Substitutions in a minibinder against a Nitrosomonas cupredoxin domain

The surface that this binder covers is made mostly of loops, with methionine and tryptophan side chains forming a nonpolar patch bordered by glutamates and lysines. It belongs to a cupredoxin domain-containing protein from Nitrosomonas, and the sequence used may represent a single domain. The binder is a helical miniprotein of 79 residues.

Target sequence: MSMPVTITMFAIAFIFWPTESWPFDRTEITKISQDVMNEQTISMDVLKKSFSPNKFTLRKGVPVKWVINVRELNECNEAIVIPQYGLEIKLQPGEQIIEFTPTESGMVPWSCWMGMIPGTFIVIDDDESKR

Starting binder sequence: SRREARREAERLLRELRYELREARREARREGATADSRRRINSYERVIRHAERVLRSGPSYRELEKLIRDLRSAIDLYNN

In silico complex, binder last:
């Protein structure tokens, strides 16, 4: 009589599934997180006396797409310098896209080349727990 | 002329040095802040840049650029 074995499987299946199979597979969560975290996009206006916004939180190790809209160009804001990265970004009127990947967590100050218009990246370490 | 451009750059450099002294005085009177430290450091940076350019035997074109830079630095915080 093979039917008793089927009934036993039925009861065990209900007990073991509720918490692990919902709402999604751990592998799928990891893949989705990786795909979503493959790039981070920030947008900034360059004005005569300011960057707007002038502070961005970024994830360490995730490529950044920095969309820069130059509204008003002058002698100070014609370049952005990020000394910690050894970067100088020359600006032109209109939209520019700058790509980079932050490799160190913490505060990363940047500014116009004269240092008078400030900006900051705050780099956080989302994946440090994996170590 | 190049001589006239050099004299104008030197005049603007003296004006920027005055702005630095005033910014330092204000910070002493009111207490240093992150903003006042940044302003002071920025003036110091532009002054050092101007001094390097003026020592380098600059061309007329380099002097014209320096004049624009110095004017921009002076005007940025005062306007």

At the start, helix 2 of the binder lies along the target loop from W113 to M116. Helix 3 meets the same loop and also reaches target K49, E75, C76 and E78. Each variant is compared with the parent sequence, meaning the best design up to that point. All structures and binding effects here are computed, so they are plausible estimates rather than measurements.

Variant 1. K65E, A73Q and L76Q together are predicted to be very harmful. In the parent sequence, binder K65 forms a salt bridge with target E78, while binder A73 and L76 lie against target M116. The variant has no reliable modelled position on the target, so its contacts are unknown. Placing a negative charge near a glutamate and polar amides near a methionine could both contribute.

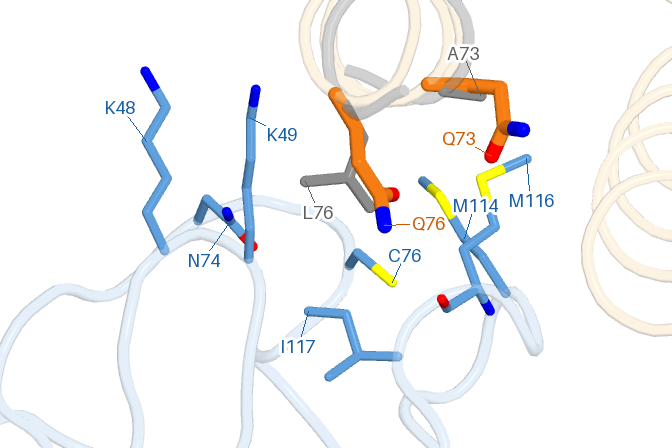
L76Q and A73Q are overlaid on the parent pose near target K49, C76 and M116, with old side chains in gray, new ones in orange and target residues in blue. The close-ups each come from a single predicted structure, whose polar contacts are dashed; the text goes by what most predictions agree on, which may be fewer bonds.

Variant 2. R68K with D75A is predicted to be harmless, but brings no clear gain and is not kept. Lysine at binder position 68 rests against target E75 as arginine does, preserving a positive charge beside the acid. Binder D75 only grazes target K49, so little seems to be lost when alanine makes no lasting contact.

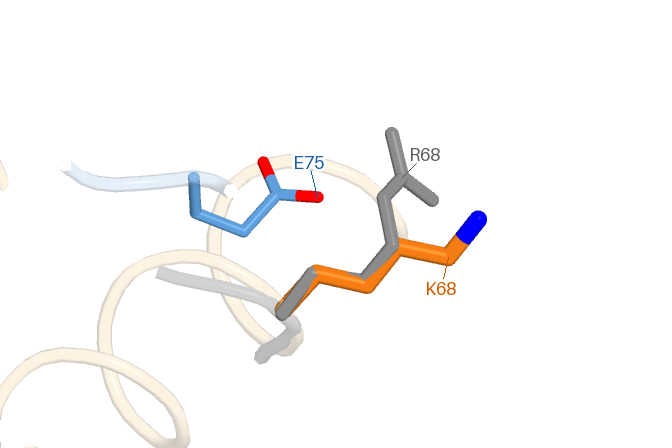
R68K is shown beside target E75.

Variant 3. With R68K, D69Y and L76E, predicted binding is much weaker. Binder D69 in helix 3 originally sits against target W113 and M114, and binder L76 against target K49, C76 and M116. No dependable complex emerges. A bulky tyrosine may crowd the first site, and glutamate may be costly to bury at the largely nonpolar second.

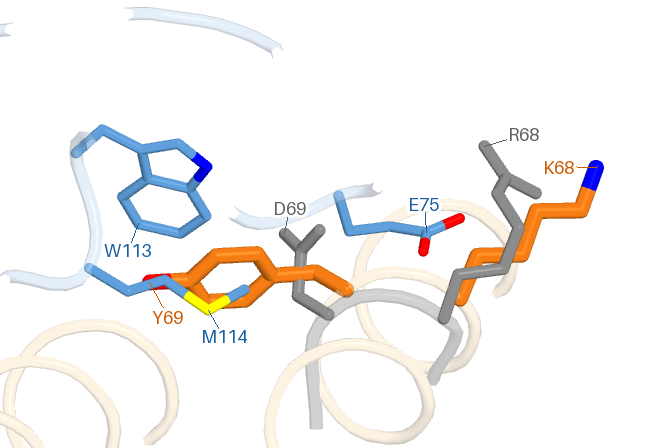
D69Y and R68K are overlaid on the parent pose near target E75, W113 and M114.

Variant 4. Combining K65R, D69S and A73E greatly weakens predicted binding, and the binder's placement becomes uncertain. Arginine could in principle keep the salt bridge to target E78, and serine removes a like charge near that residue. Any such benefit may be outweighed by losing the packing of binder D69, or by bringing a carboxylate up to target M116.

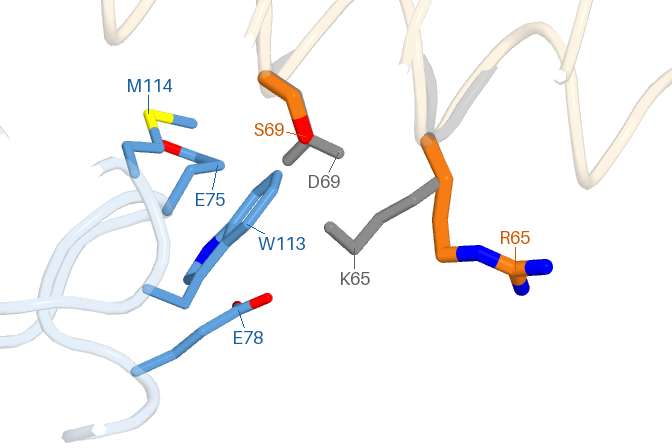
D69S and K65R are overlaid on the parent pose near target E75, E78, W113 and M114.

Variant 5. S72D, A73R and N79K are predicted to be strongly harmful. The original binder residues touch target E75, touch target M116 and make a backbone hydrogen bond to target K49, respectively. The new contacts cannot be assigned with confidence, but aspartate may repel the target glutamate, and arginine may not fit where alanine does.

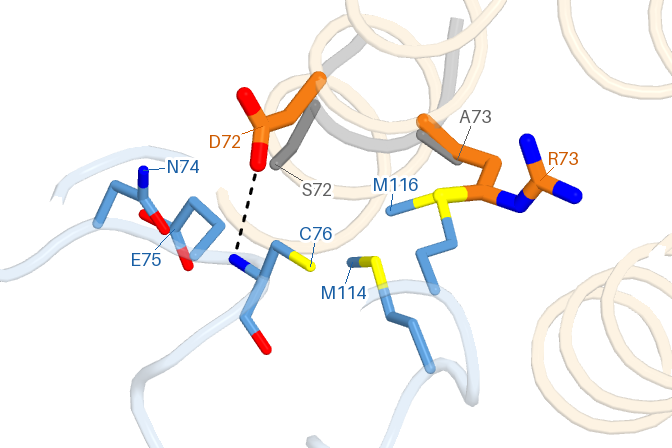
S72D and A73R are shown near target E75, M114 and M116.

Variant 6. E22R with S42A is predicted to be helpful. Binder S42 in helix 2 hydrogen-bonds to the backbone of target G115 and touches target M116. Alanine gives up that bond and nestles against both residues, which suggests that a small nonpolar group suits this close approach. Binder position 22 in helix 1 has no persistent target contact in either form, although its charge reversal could act indirectly. Both substitutions enter the parent sequence.

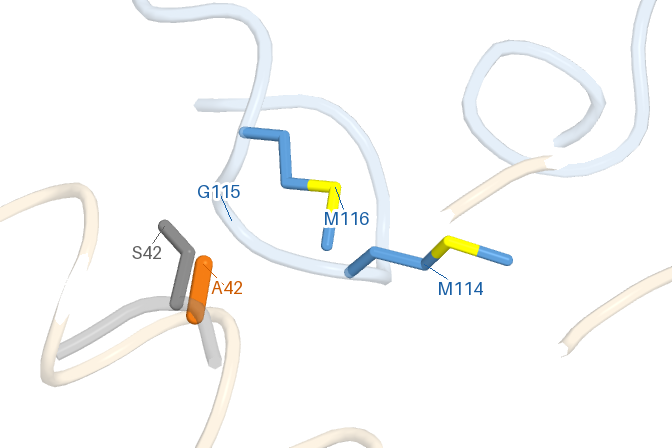
S42A is shown beside target M114, G115 and M116.

Variant 7. A42M and R45F make predicted binding far weaker, leaving no trustworthy bound arrangement. In the parent sequence, binder R45 hydrogen-bonds to the backbone of target W113 and lies along target M114. A phenylalanine side chain cannot donate such a bond, and methionine may be too long for the space that binder A42 occupies beside target G115.

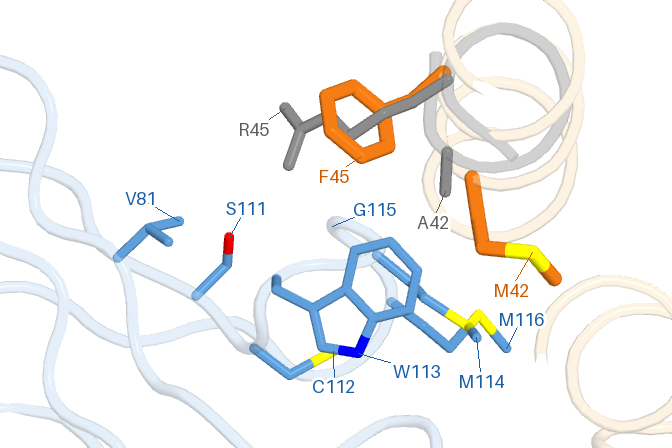
R45F and A42M are shown near target V81 and the stretch from S111 to M116.

Variant 8. The set A42S, H49I and K65R is predicted to do substantial harm. It restores serine beside target G115, removes the histidine ring from target W113 and changes the salt-bridge partner of target E78. The resulting complex is too uncertain to interpret. Since the starting design docks with serine at position 42, that reversion alone seems an insufficient explanation.

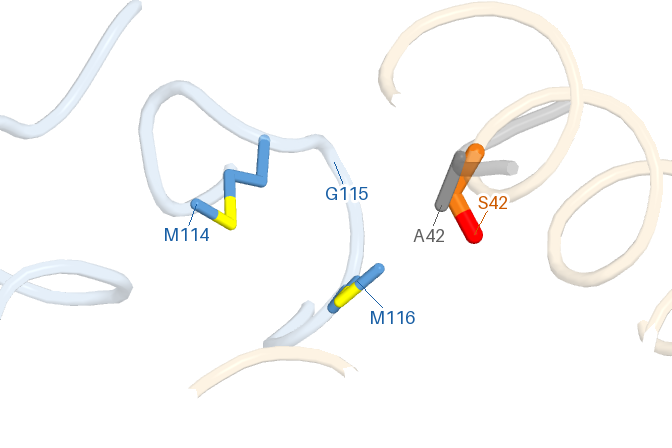
A42S is shown beside target M114, G115 and M116.

Variant 9. When A42V, R45S and D69Y are combined, predicted binding is much weaker. All three original binder residues contact the target loop from W113 to M116, and the variant finds no convincing fit. Valine and tyrosine may add too much bulk, while serine is probably too short to reach the backbone of target W113 as arginine does.

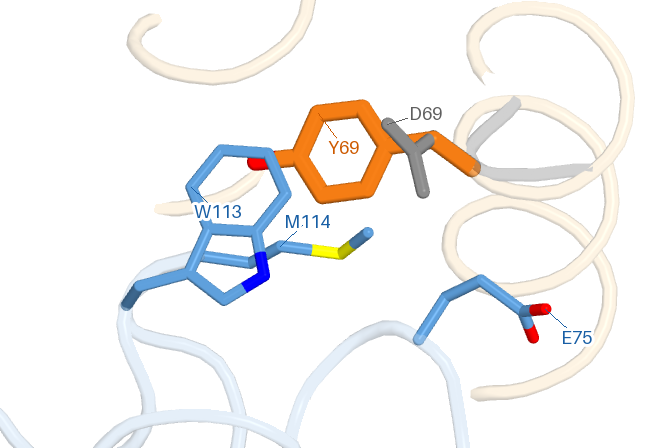
D69Y is overlaid on the parent pose near target E75, W113 and M114.

Variant 10. R38Y, A73Q and L76E are predicted to be harmful. Where binder R38 touches target P118, tyrosine instead hydrogen-bonds to target S111 and the backbone of target G115. Binder Q73 trades alanine's contact with target M116 for a hydrogen bond to the backbone of target M114, and binder E76 keeps target M116 but loses target K49 and C76. Contacts also shift elsewhere: binder R45 reaches target V81, while binder A42 and Y43 leave target M116. The new hydrogen bonds apparently do not repay the lost packing.

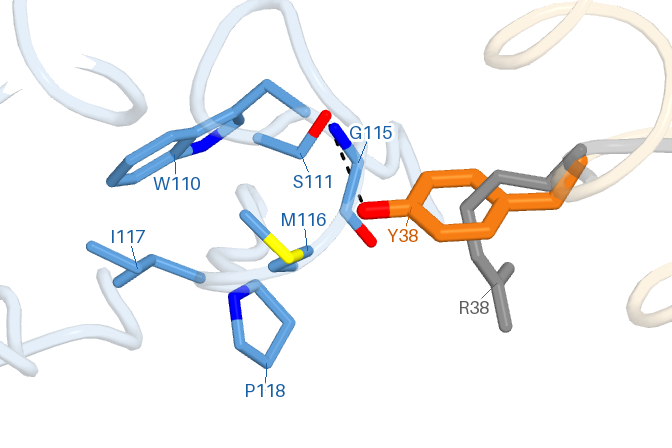
R38Y is shown near target S111, G115 and P118, with the parent binder laid onto the variant's pose.

Variant 11. D69N, S72K and A73I sharply weaken predicted binding. Charge alone would favor the first two, since asparagine removes an acid near target E78 and lysine replaces a serine touching target E75. With no reliable structure the cause remains open, though the larger side chains at binder positions 72 and 73 may hold helix 3 away from the target.

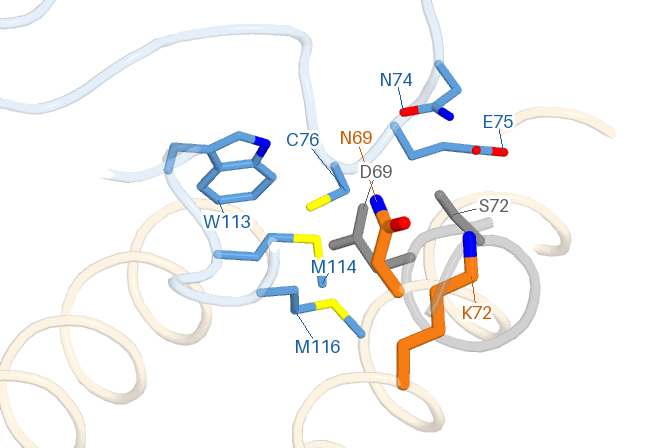
D69N and S72K are shown near target E75, W113 and M114.

Variant 12. The pair R38Q and V46L is predicted to be very harmful. In the parent sequence, these helix 2 residues rest on target P118 and M114, respectively, but their replacements cannot be placed with confidence. Glutamine shortens the first side chain and removes its charge. Leucine keeps the second nonpolar, yet its different shape may fit the methionine poorly.

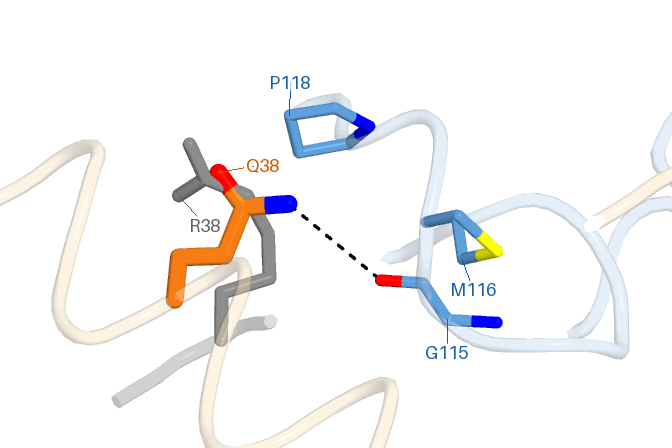
R38Q is shown near target G115, M116 and P118.

Variant 13. With A42V, Y43N and R45I, predicted binding is far weaker and no clear docking position remains. Asparagine removes the aromatic ring that binder Y43 sets against target M116, and isoleucine cannot reproduce arginine's hydrogen bond to target W113. Valine may also crowd target G115, so several parts of helix 2 could suffer at once.

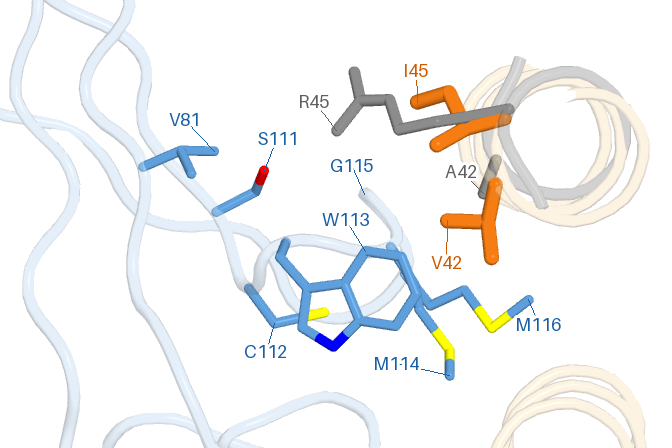
R45I and A42V are overlaid on the parent pose near target W113, M114, G115 and M116.

Variant 14. D75E, L76F and Y77K make predicted binding stronger. Phenylalanine at binder position 76 retains leucine's contacts with target K49 and M116, and exchanges target C76 for I117. Binder position 75 loses the salt bridge to target K48 that it has in the current parent sequence, and binder D69 loses contact with target E75. Neither residue at binder position 77 engages the target steadily. Broader nonpolar packing by the ring is a plausible explanation, although it is not tested alone. All three substitutions are carried forward.

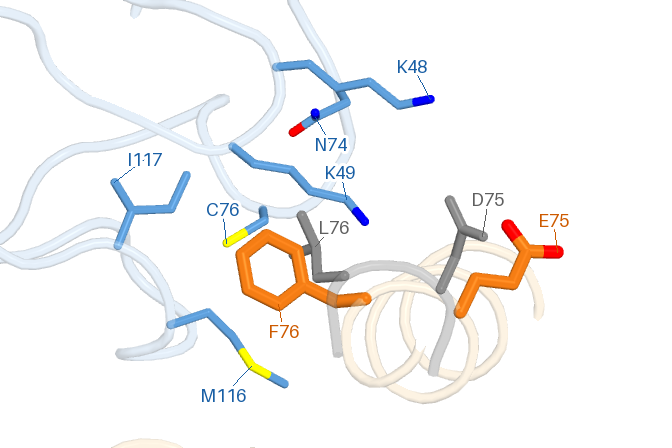
L76F and D75E are shown near target K48, K49, M116 and I117.

Variant 15. R68K with A73H is predicted to be highly harmful. Lysine preserves arginine's salt bridge to target E75. Histidine presses against target M114 and M116, which alanine only brushes in this parent sequence. Meanwhile, binder Y43 loses target M116, and binder R45 gains a hydrogen bond to the backbone of target C112. Because R68K is tolerated in variant 2, crowding by histidine is the likelier cause, though the sequence backgrounds differ.

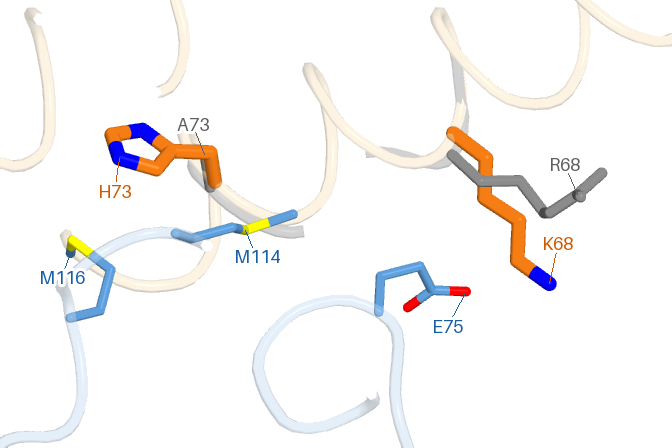
A73H and R68K are shown beside target E75, M114 and M116.

Variant 16. V46A, D69T and N78S leave predicted binding much weaker, with the geometry of the complex unresolved. Alanine offers less surface to target M114 than valine does, and branched threonine may not reproduce aspartate's fit against target W113 and M114. Binder N78 has only a glancing contact with target K49 to lose.

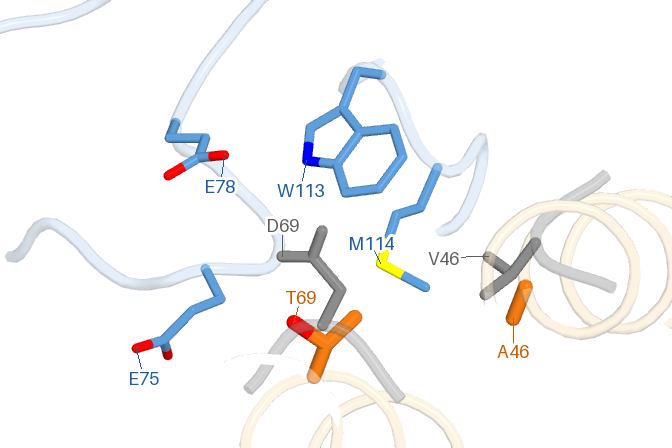
D69T and V46A are shown near target E75, E78, W113 and M114.

Variant 17. R24Q, K77P and N79D together are predicted to be helpful. Binder N79 only skims target K49 in the parent sequence, whereas D79 makes a backbone hydrogen bond to it and lies against target K48. A terminal acid plausibly suits these lysines. Binder P77 lightly touches target K49, where its predecessor has no steady contact, and may reshape the helix end, as binder F76 now also reaches target C76. Binder position 24 stays out of contact. The individual effects cannot be separated, and all three substitutions are kept.

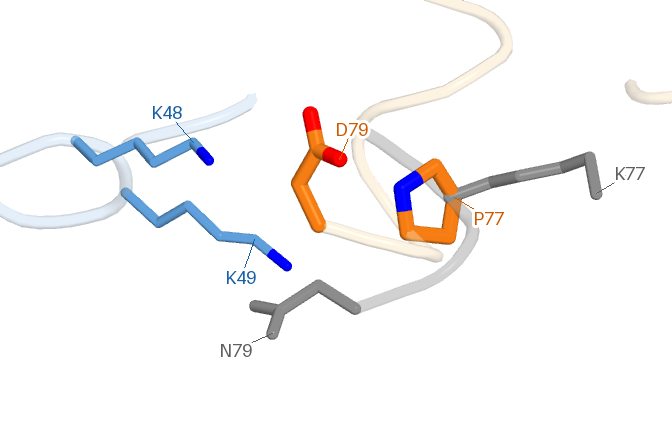
N79D and K77P are shown near target K48 and K49, with the parent binder laid onto the variant's pose.

Variant 17 is the best design overall, with a confidently modelled interface and much stronger predicted binding than the start. It differs from the starting binder by E22R, R24Q, S42A, D75E, L76F, Y77P and N79D.

Final binder sequence: SRREARREAERLLRELRYELRRAQREARREGATADSRRRINAYERVIRHAERVLRSGPSYRELEKLIRDLRSAIEFPND

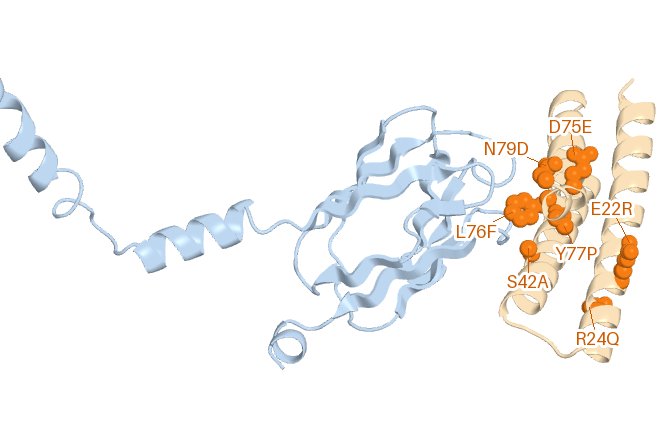
The final complex is shown with the target in pale blue, the binder in pale orange and side chains that differ from the start as orange spheres.

The predictions favor a binder that fits closely around the target loop from W113 to M116. On helix 2, this means a small A42 against target G115, an aromatic Y43 against target M116 and a compact nonpolar V46 against target M114. Binder R45 supplies a long hydrogen-bond donor for the backbone of target W113, while binder H49 and R38 cover target W113 and P118. On helix 3, the favored pattern is alanine at position 73 and a large hydrophobic residue at 76, with phenylalanine reaching target M116 and I117. Around the rim, the preferred design sets positive binder K65 and R68 against target E78 and E75, a small binder S72 beside target E75, and an acidic binder D79 near target K48 and K49.

The predictions disfavor variants that enlarge binder position 42 or 73, put a polar residue at 76, or replace R45, V46 or D69, even though D69 lies near a like charge. These preferences are inferred from combined substitutions. Taken together, they suggest that extra hydrogen bonds or better charge matching are unlikely to help if they disturb the packing around target M114 and M116.